User: The target is the AtuA-like ferredoxin-fold domain-containing protein from Actinomycetota.

Target sequence: MDSVAPTGEVNVVPAAGPDADRPDGETTAVPIGRVVGARSGDKGGNANLGVFARTPAGWAWLDWFLTTDRLRTLLPEAADLKVDRYRLPNLMSLNFVIHGILQEGVAASTRQDGQAKGLGEWLRSRVVDVPVELLG

Starting nanobody, numbered sequentially: QVQLQESGGGLVQAGGSLRLSCAASGYTDSIEAIGWYRQAPGKEREFVAAIRWDGDTLYADSVKGRFTISRDNAKNTVYLQMNSLKPEDTAVYYCAAYRPDGSFRLYWGQGTQVTVSS

Predicted complex (target, then binder):
């Protein structure tokens, strides 16, 4: 099973329960890119969107915050699409597969190169409530 | 598709050092991270270290301070410098690359044996 390391490996930071890990502190509205990086690409009409934190505290927040439903809200192009979410805790990263976002035939393939490569930057530009403690 | 070739394994005495290399070839665009895993006989494959495309590094607690991962982008090669080796570091070391492409996928090398004698 060649997915053992990234998807089947439980080398996660020990999870507190959802309430213990949920930030209760002060937040401020800033682009999510202040605290995460993102990289996207495409294959076969789908987009892959990697989102990663740079610190363990940022990863705990990101893993809690960025559900598939939240992603659909932040990227309206994905609102009605199947989105699979994969955790890569050893890399403090999430990977999303957004199915069908580039599936409008041949014309979509020329747009998908630009559009899929831009999804990461589009996500990073979205304003969300970020815990002040992650902003340094 | 991505091919990974490990090298640099061998036999070394405890306290010694080895440097592993992982050369990536083929379609290497958009590799998000390259890392090392290891597997001792009878045990599950475990994470050792990784370096992301932007240069950030991650380490398992058991190797922090002893191992250093680095990358030479011109050669598409990732290195694992292993210092202060212990017998419990004995394992087959596998290079792995994470490349987001249409479906979630992790690419593996064939592995290189590291044996640390006491």
């Amino acid at each position: 099973m060649d997915s053992v390391a990234p998807t089947g490996e439980v080398n996660v930071v020990p999870a507190a329960g959802p309430d213990a890990d949920r930030p209760d502190g002060e937040t401020t509205a800033v682009p999510i890119g202040r605290v995460v990086g993102a990289r996207s690409g495409d294959k076969g009409g789908n987009a892959n969107l990697g989102v990663f934190a740079r610190t363990p505290a940022g990863w705990a927040w990101l893993d809690w915050f960025l559900t598939t439903d939240r992603l659909r809200t932040l990227l309206p192009e994905a609102a009605d699409l199947k989105v699979d979410r994969y955790r890569l805790p050893n890399l403090m990263s999430l990977n999303f597969v957004i199915h069908g976002i580039l599936q409008e035939g041949v014309a979509a393939s020329t747009r998908q190169d630009g559009q899929a490569k831009g999804l990461g930057e589009w996500l990073r530009s979205r304003v969300v409530d970020v815990p002040v403690e992650l902003l340094g | 598709q991505v091919q990974l070739q490990e090298s640099g394994g061998g036999l070394v005495q405890a306290g010694g050092s080895l440097r592993l290399s992982c050369a990536a070839s083929g379609y290497t665009d958009s590799i998000e991270a390259i890392g090392w895993y290891r597997q001792a006989p009878g045990k599950e494959r475990e994470f050792v270290a990784a370096i992301r495309w932007d240069g950030d590094t991650l380490y398992a607690d058991s190797v922090k301070g002893r191992f250093t991962i680095s990358r030479d982008n011109a050669k598409n090669t990732v290195y694992l410098q292993m210092n202060s080796l212990k017998p419990e570091d004995t394992a087959v070391y596998y290079c792995a690359a994470y490349r987001p492409d249409g479906s979630f996928r992790l690419y593996w090398g064939q592995g290189t044996q590291v044996t640390v004698s006491s």

Expert: Every structure and outcome here is a prediction, with no binding measurements behind it.

User: What do R52L, D54E and D56F in the nanobody's CDR2 do, together with L106E in CDR3?

Expert: The starting nanobody has no reliable pose, so the old residues have no known partners. The variant is inferior by the score. It is not reliably placed either, so contacts cannot explain why.

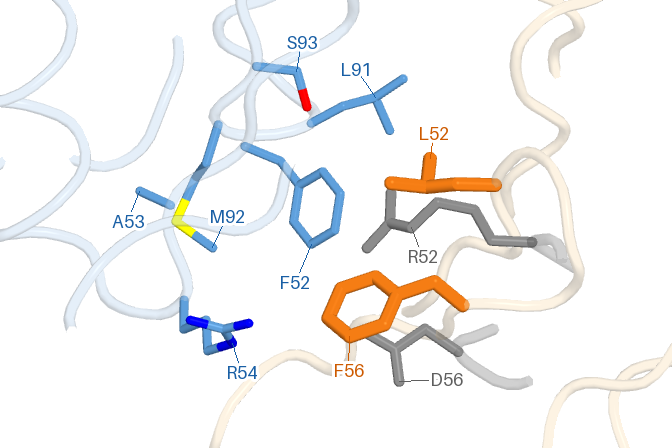
R52L and D56F near target F52, R54 and L91, with old side chains gray, new ones orange and target residues blue. The close-ups each come from a single predicted structure, whose polar contacts are dashed; the text counts only contacts that most of the models share.

User: What about R52Y with D56E?

Expert: Again the old contacts are unknown. The pair is predicted to diminish binding, and the pose remains uncertain.

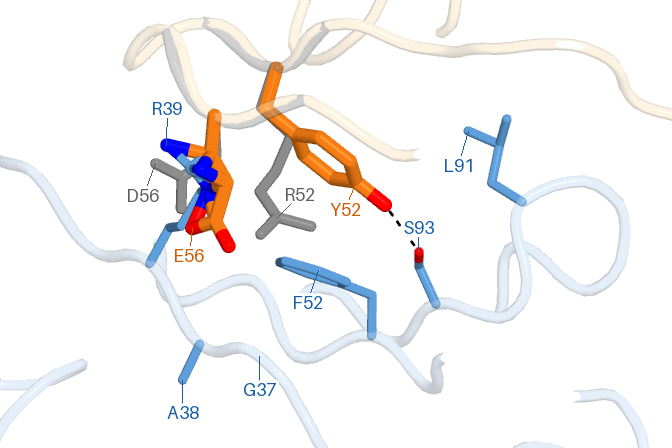
R52Y and D56E with target R39, F52 and L91.

User: And S30D with I31W, in CDR1?

Expert: Neither old residue has an assignable partner. The score is essentially unchanged, and adding an acid and a large aromatic brings no dependable pose.

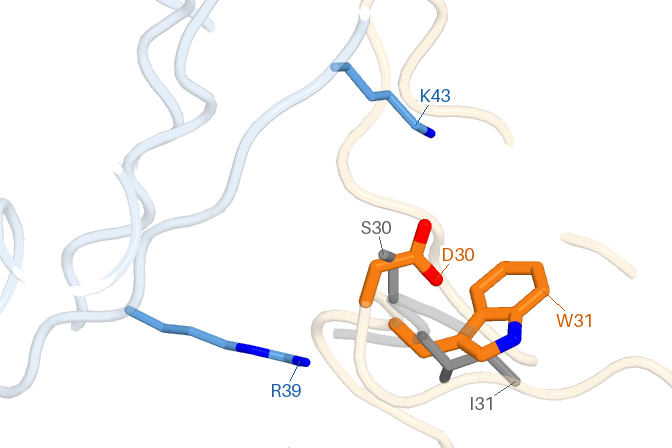
I31W and S30D with target R39 and K43.

User: Suppose S30G and I31D are combined with A50P and R52L in CDR2?

Expert: Their original contacts are also undefined. This variant is inferior by the score and has no settled pose. Proline may strain the strand at position 50, but nothing isolates its effect.

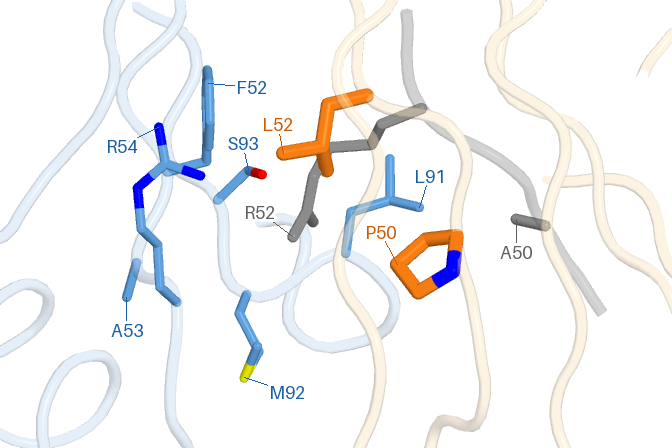
R52L and A50P with target F52, L91 and S93.

User: How do A50V and L106R fare?

Expert: Neither starting residue can be placed against the target. Predicted binding diminishes, with no trustworthy pose to show why.

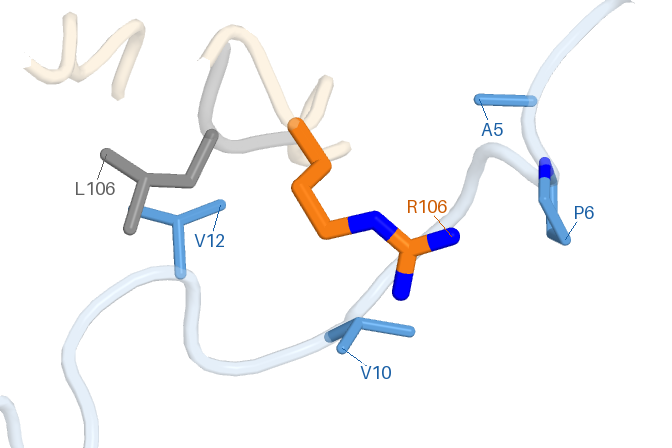
L106R with target P6, V10 and V12.

User: What happens with P100L and L106I, both in CDR3?

Expert: The old contacts are unknown here too. The pair is predicted to boost binding and becomes the parent sequence. A credible pose appears, with L100 against target R39 and N95, and I106 grazing target E9, V10 and V13. Leucine may free the loop from proline's constraint while adding nonpolar surface, though the mutations are not tested separately.

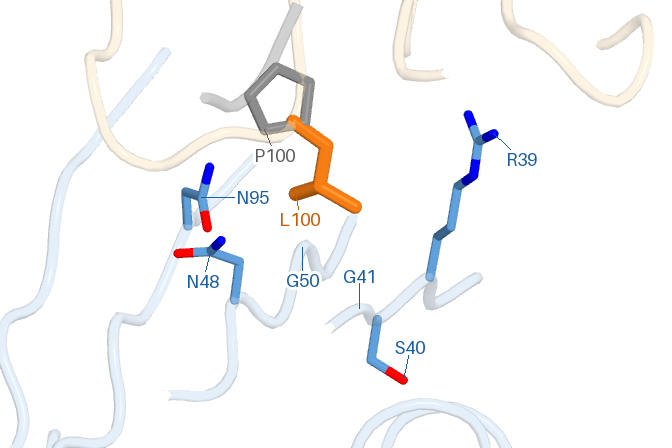
P100L with target R39, N48 and N95.

User: What about R52K with Y107R?

Expert: Binder R52 lies against target F52 and hydrogen-bonds to target S93 and the L91 backbone, while Y107 has no lasting contact. The variant is far inferior by the score, and the pose becomes unreliable. Lysine keeps the charge but lacks arginine's flat, multiply hydrogen-bonding tip, which makes R52K the likelier cause.

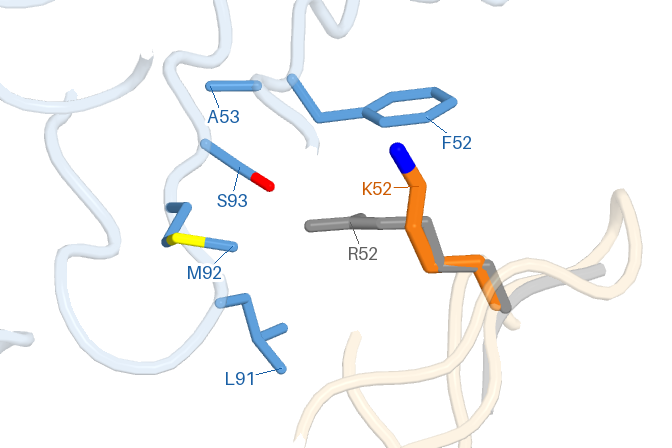
R52K with target F52, L91 and S93.

User: And D56L with G102N?

Expert: D56 forms a salt bridge with target R54, and G102 brushes target N48 and V97. The pair is predicted to boost binding greatly and is carried forward. L56 only skims target A53, R54 and M92, while N102 rests on target K43 and hydrogen-bonds to its backbone. The pose shifts, bringing binder E32 onto target F52 and L100 onto target L49. The new polar anchor and closer packing may outweigh the lost salt bridge.

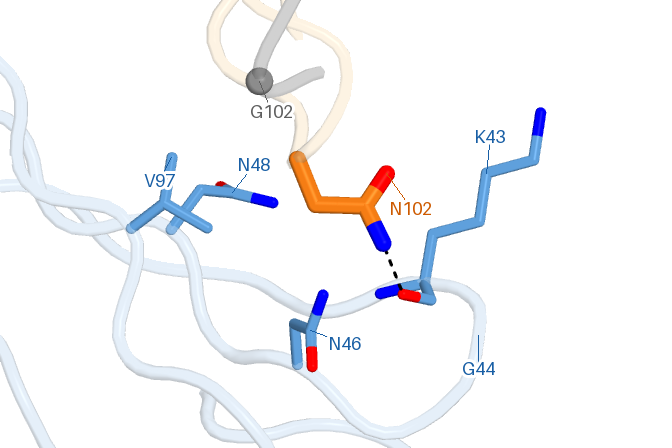
G102N with target K43, N46 and N48.

User: What do S30R, W53Y, Y98I and D101E do?

Expert: S30 grazes target R39, W53 covers target R39 and F52, Y98 sits on target L88 and L91, and D101 brushes target N48 and N95. The score hardly moves, so the parent sequence stays. Y53 keeps both partners, I98 keeps target L91, R30 skims target G41 and N48, and E101 forms a salt bridge with target K43. The shifted pose loses binder I31's backbone bond to target R39 and L100's contact with target L49, so gains and losses may cancel.

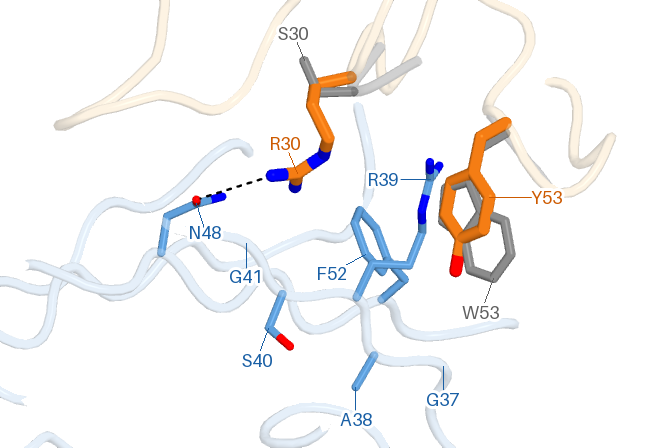
W53Y and S30R with target R39, G41 and F52.

User: How about I34V with S103G?

Expert: I34, in CDR1, has no persistent target contact, and S103 just reaches target V10. Predicted binding is about the same, and neither mutation is kept. V34 stays off the target, G103's backbone hydrogen-bonds to target N95, and a shift settles L56 on target R54. Glycine's flexibility might offset those gains.

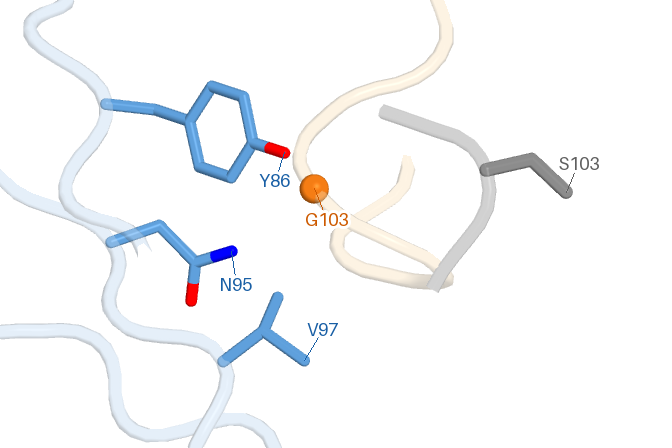
S103G with target Y86, N95 and V97.

User: What if R52Y, Y98L, N102P and I106L come together?

Expert: R52 contacts target F52 and L91 and hydrogen-bonds to the target backbone at A53 and L91. Y98 lies on target L88 and L91, N102 holds target K43, and I106 grazes target N11 and V13. Predicted binding diminishes sharply, and no reliable pose remains. Tyrosine cannot reproduce arginine's bonding pattern and proline lacks asparagine's amide, so several losses could contribute.

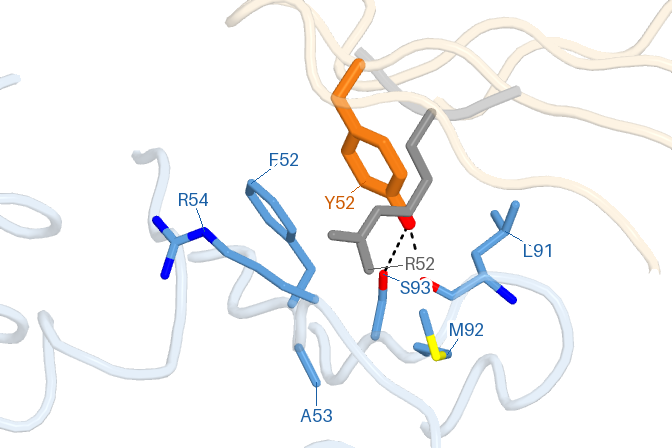
R52Y with target F52, A53 and L91.

User: And D29Q, L58Y, D101L and R105M?

Expert: D29's backbone bonds to target R39, L58 covers target L91 and M92, D101 brushes target N48 and N95, and R105 lies on target V10. By the score, the variant is far inferior. Y58 keeps its partners and adds a bond to target L91's backbone, but Q29 disengages, L101 only skims target N48, and M105 only grazes target G8 and V10. As the pose shifts, binder R52 trades target A53 for S93, I31 releases target R39, and E32 leaves target F52. This loosening of CDR1 may explain the drop.

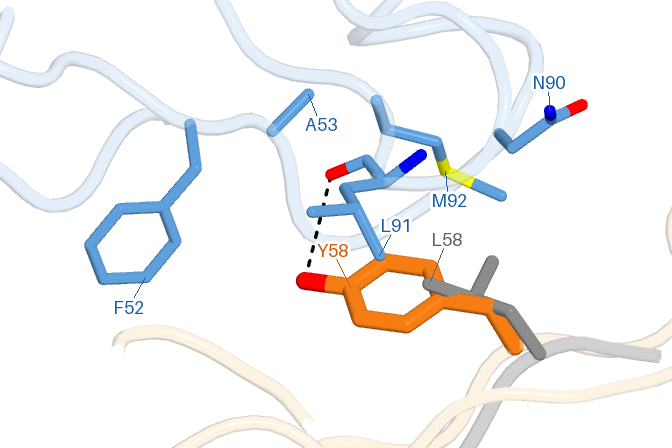
L58Y with target N90, L91 and M92.

User: What about R52F with D101H?

Expert: R52 has its packing and backbone bonds around target F52, A53 and L91, while D101 lightly meets target N48 and N95. The pair is predicted to diminish binding greatly, leaving no credible pose. Phenylalanine offers a flat face but no hydrogen-bond donors, a plausible cause, although D101H may contribute.

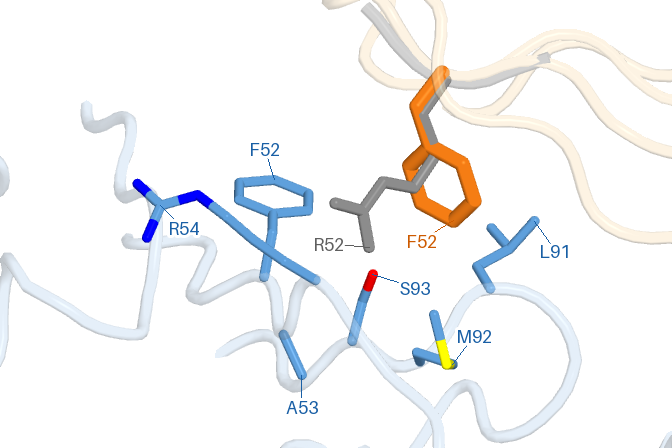
R52F with target F52, A53 and L91.

User: How do Y98W and S103D compare?

Expert: Y98 rests on target L88 and L91, and S103 brushes target V10. The variant is level with the parent sequence and is not adopted. W98 covers the same leucines, suggesting room for a larger ring, and D103 grazes target Y86. Binder D101 gains a salt bridge with target K43, while R105 leaves target V10.

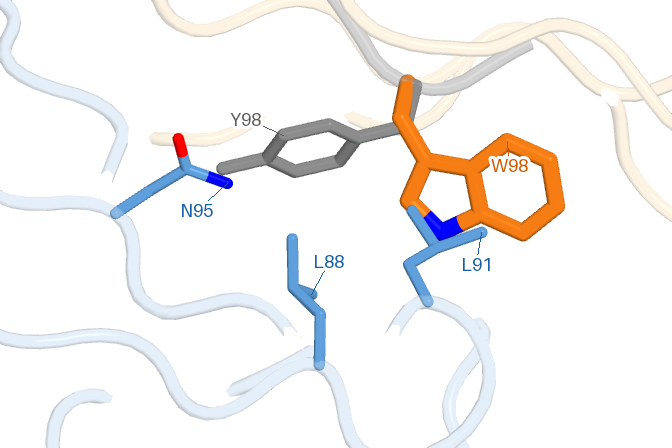
Y98W with target L88, L91 and N95.

User: What do S30G, E32I, F104L and Y107R do?

Expert: S30 skims target R39, E32 lies on target F52, F104 sits against target Y86, L88 and N95, and Y107 has no stable partner. The variant is superior by the score and becomes the parent sequence. G30 makes no lasting contact, I32 keeps target F52, L104 adds target V12 to the old partners, and R107 grazes target G8. Binder D101 pairs with target K43 and I106 meets target V12, though L100 leaves target L49. Isoleucine probably suits an aromatic neighbor better than glutamate does, but no single mutation can be credited. That R107 is accommodated here also points to R52K as the cause of the earlier drop.

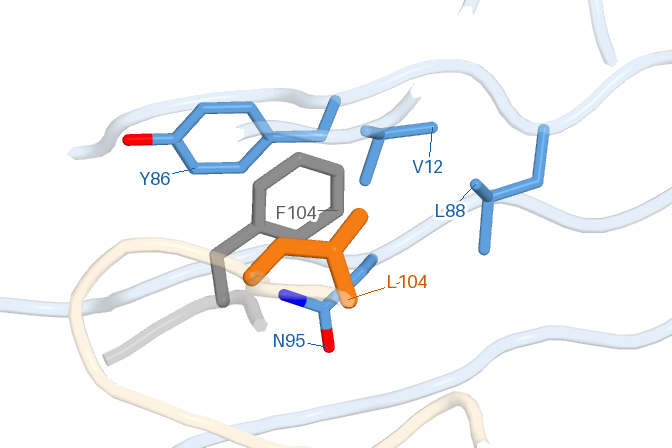
F104L with target V12, Y86, L88 and N95.

User: And R52Y, L56N, D101I and R107D?

Expert: R52 still grips the target around F52, A53 and L91, and D101 pairs with target K43. L56 skims target A53, R54 and M92, and R107 grazes target G8. This variant is far inferior by the score and has no dependable pose. Removing both the arginine's backbone bonds and the salt bridge is a likely reason.

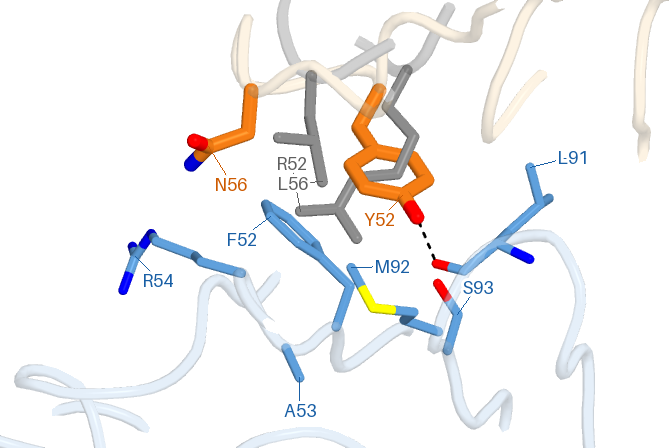
R52Y and L56N with target F52, R54 and L91.

User: What happens with S103N and L104G?

Expert: S103 brushes target Y86, and L104 nestles among target V12, Y86, L88 and N95. Predicted binding is little changed, and the parent sequence stands. G104 only grazes those residues, and binder N102 loses a backbone bond to target N48. Perhaps in compensation, N103 settles on target Y86, D101 presses on target K43, and framework Q110 reaches target T7.

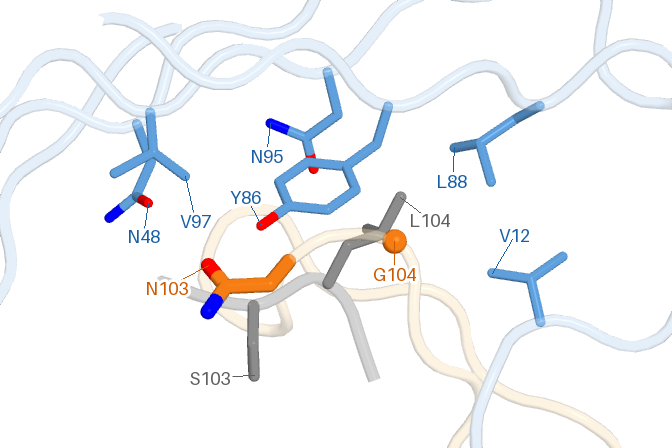
L104G and S103N with target V12, Y86 and L88.

User: How about Y98R, L100M, L104I and R105S?

Expert: Y98 lies on target L88 and L91 and hydrogen-bonds to target N90. L100 contacts target R39 and S40, L104 meets target V12, Y86, L88 and N95, and R105 rests on target V10. The score is about even, so these are not kept. R98 still covers the leucines, presumably with its aliphatic stem, and M100 extends to target N48 and L49. I104 loses target V12 and S105 disengages. The shifted pose also drops the contacts of binder D101, N102 and I106 with target K43, N48 and V12, respectively, which may balance methionine's wider reach.

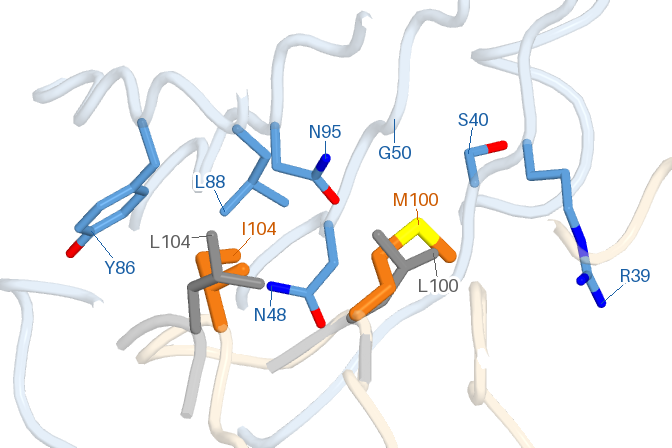
L100M and L104I with target R39, N48, Y86 and L88.

User: Which design is best overall?

Expert: The one carrying S30G, E32I, D56L, P100L, G102N, F104L, L106I and Y107R. It is far superior to the start by the score, with a confidently predicted interface.

Final sequence: QVQLQESGGGLVQAGGSLRLSCAASGYTDGIIAIGWYRQAPGKEREFVAAIRWDGLTLYADSVKGRFTISRDNAKNTVYLQMNSLKPEDTAVYYCAAYRLDNSLRIRWGQGTQVTVSS

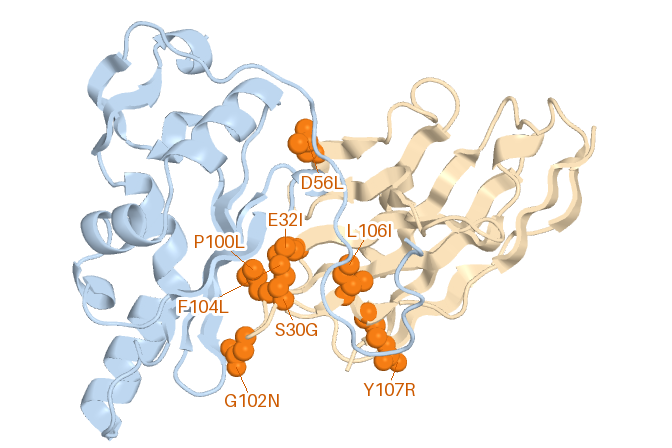
The final complex, with the target pale blue, the binder pale orange and the mutated side chains as orange spheres.

User: What does this target want from a binder?

Expert: The predictions favor arginine at binder position 52, lying on target F52 and L91 and bonding to the backbone of target A53 and L91. Around it they favor nonpolar or aromatic side chains: binder I32 and W53 on target F52, and A33 and L58 on target L91. Binder I31's backbone holds target R39.

In CDR3, they favor leucine or methionine at 100 against target R39 and S40, an acid at 101 facing target K43, and asparagine at 102, whose backbone bonds to target N48. Position 98 accepts varied large side chains over target L88 and L91. Binder L104, R105 and I106 cover target V10, V12 and Y86, though 104 and 105 tolerate smaller residues in some combinations. Framework Y37, F47 and W108 extend the interface over target V13, A15 and N90.

Above all, the predictions argue against replacing binder R52: every variant that does so is inferior by the score, although each carries other mutations too. More tentatively, they disfavor nonpolar residues at 101 and changes that pull CDR1 away from target R39 and F52.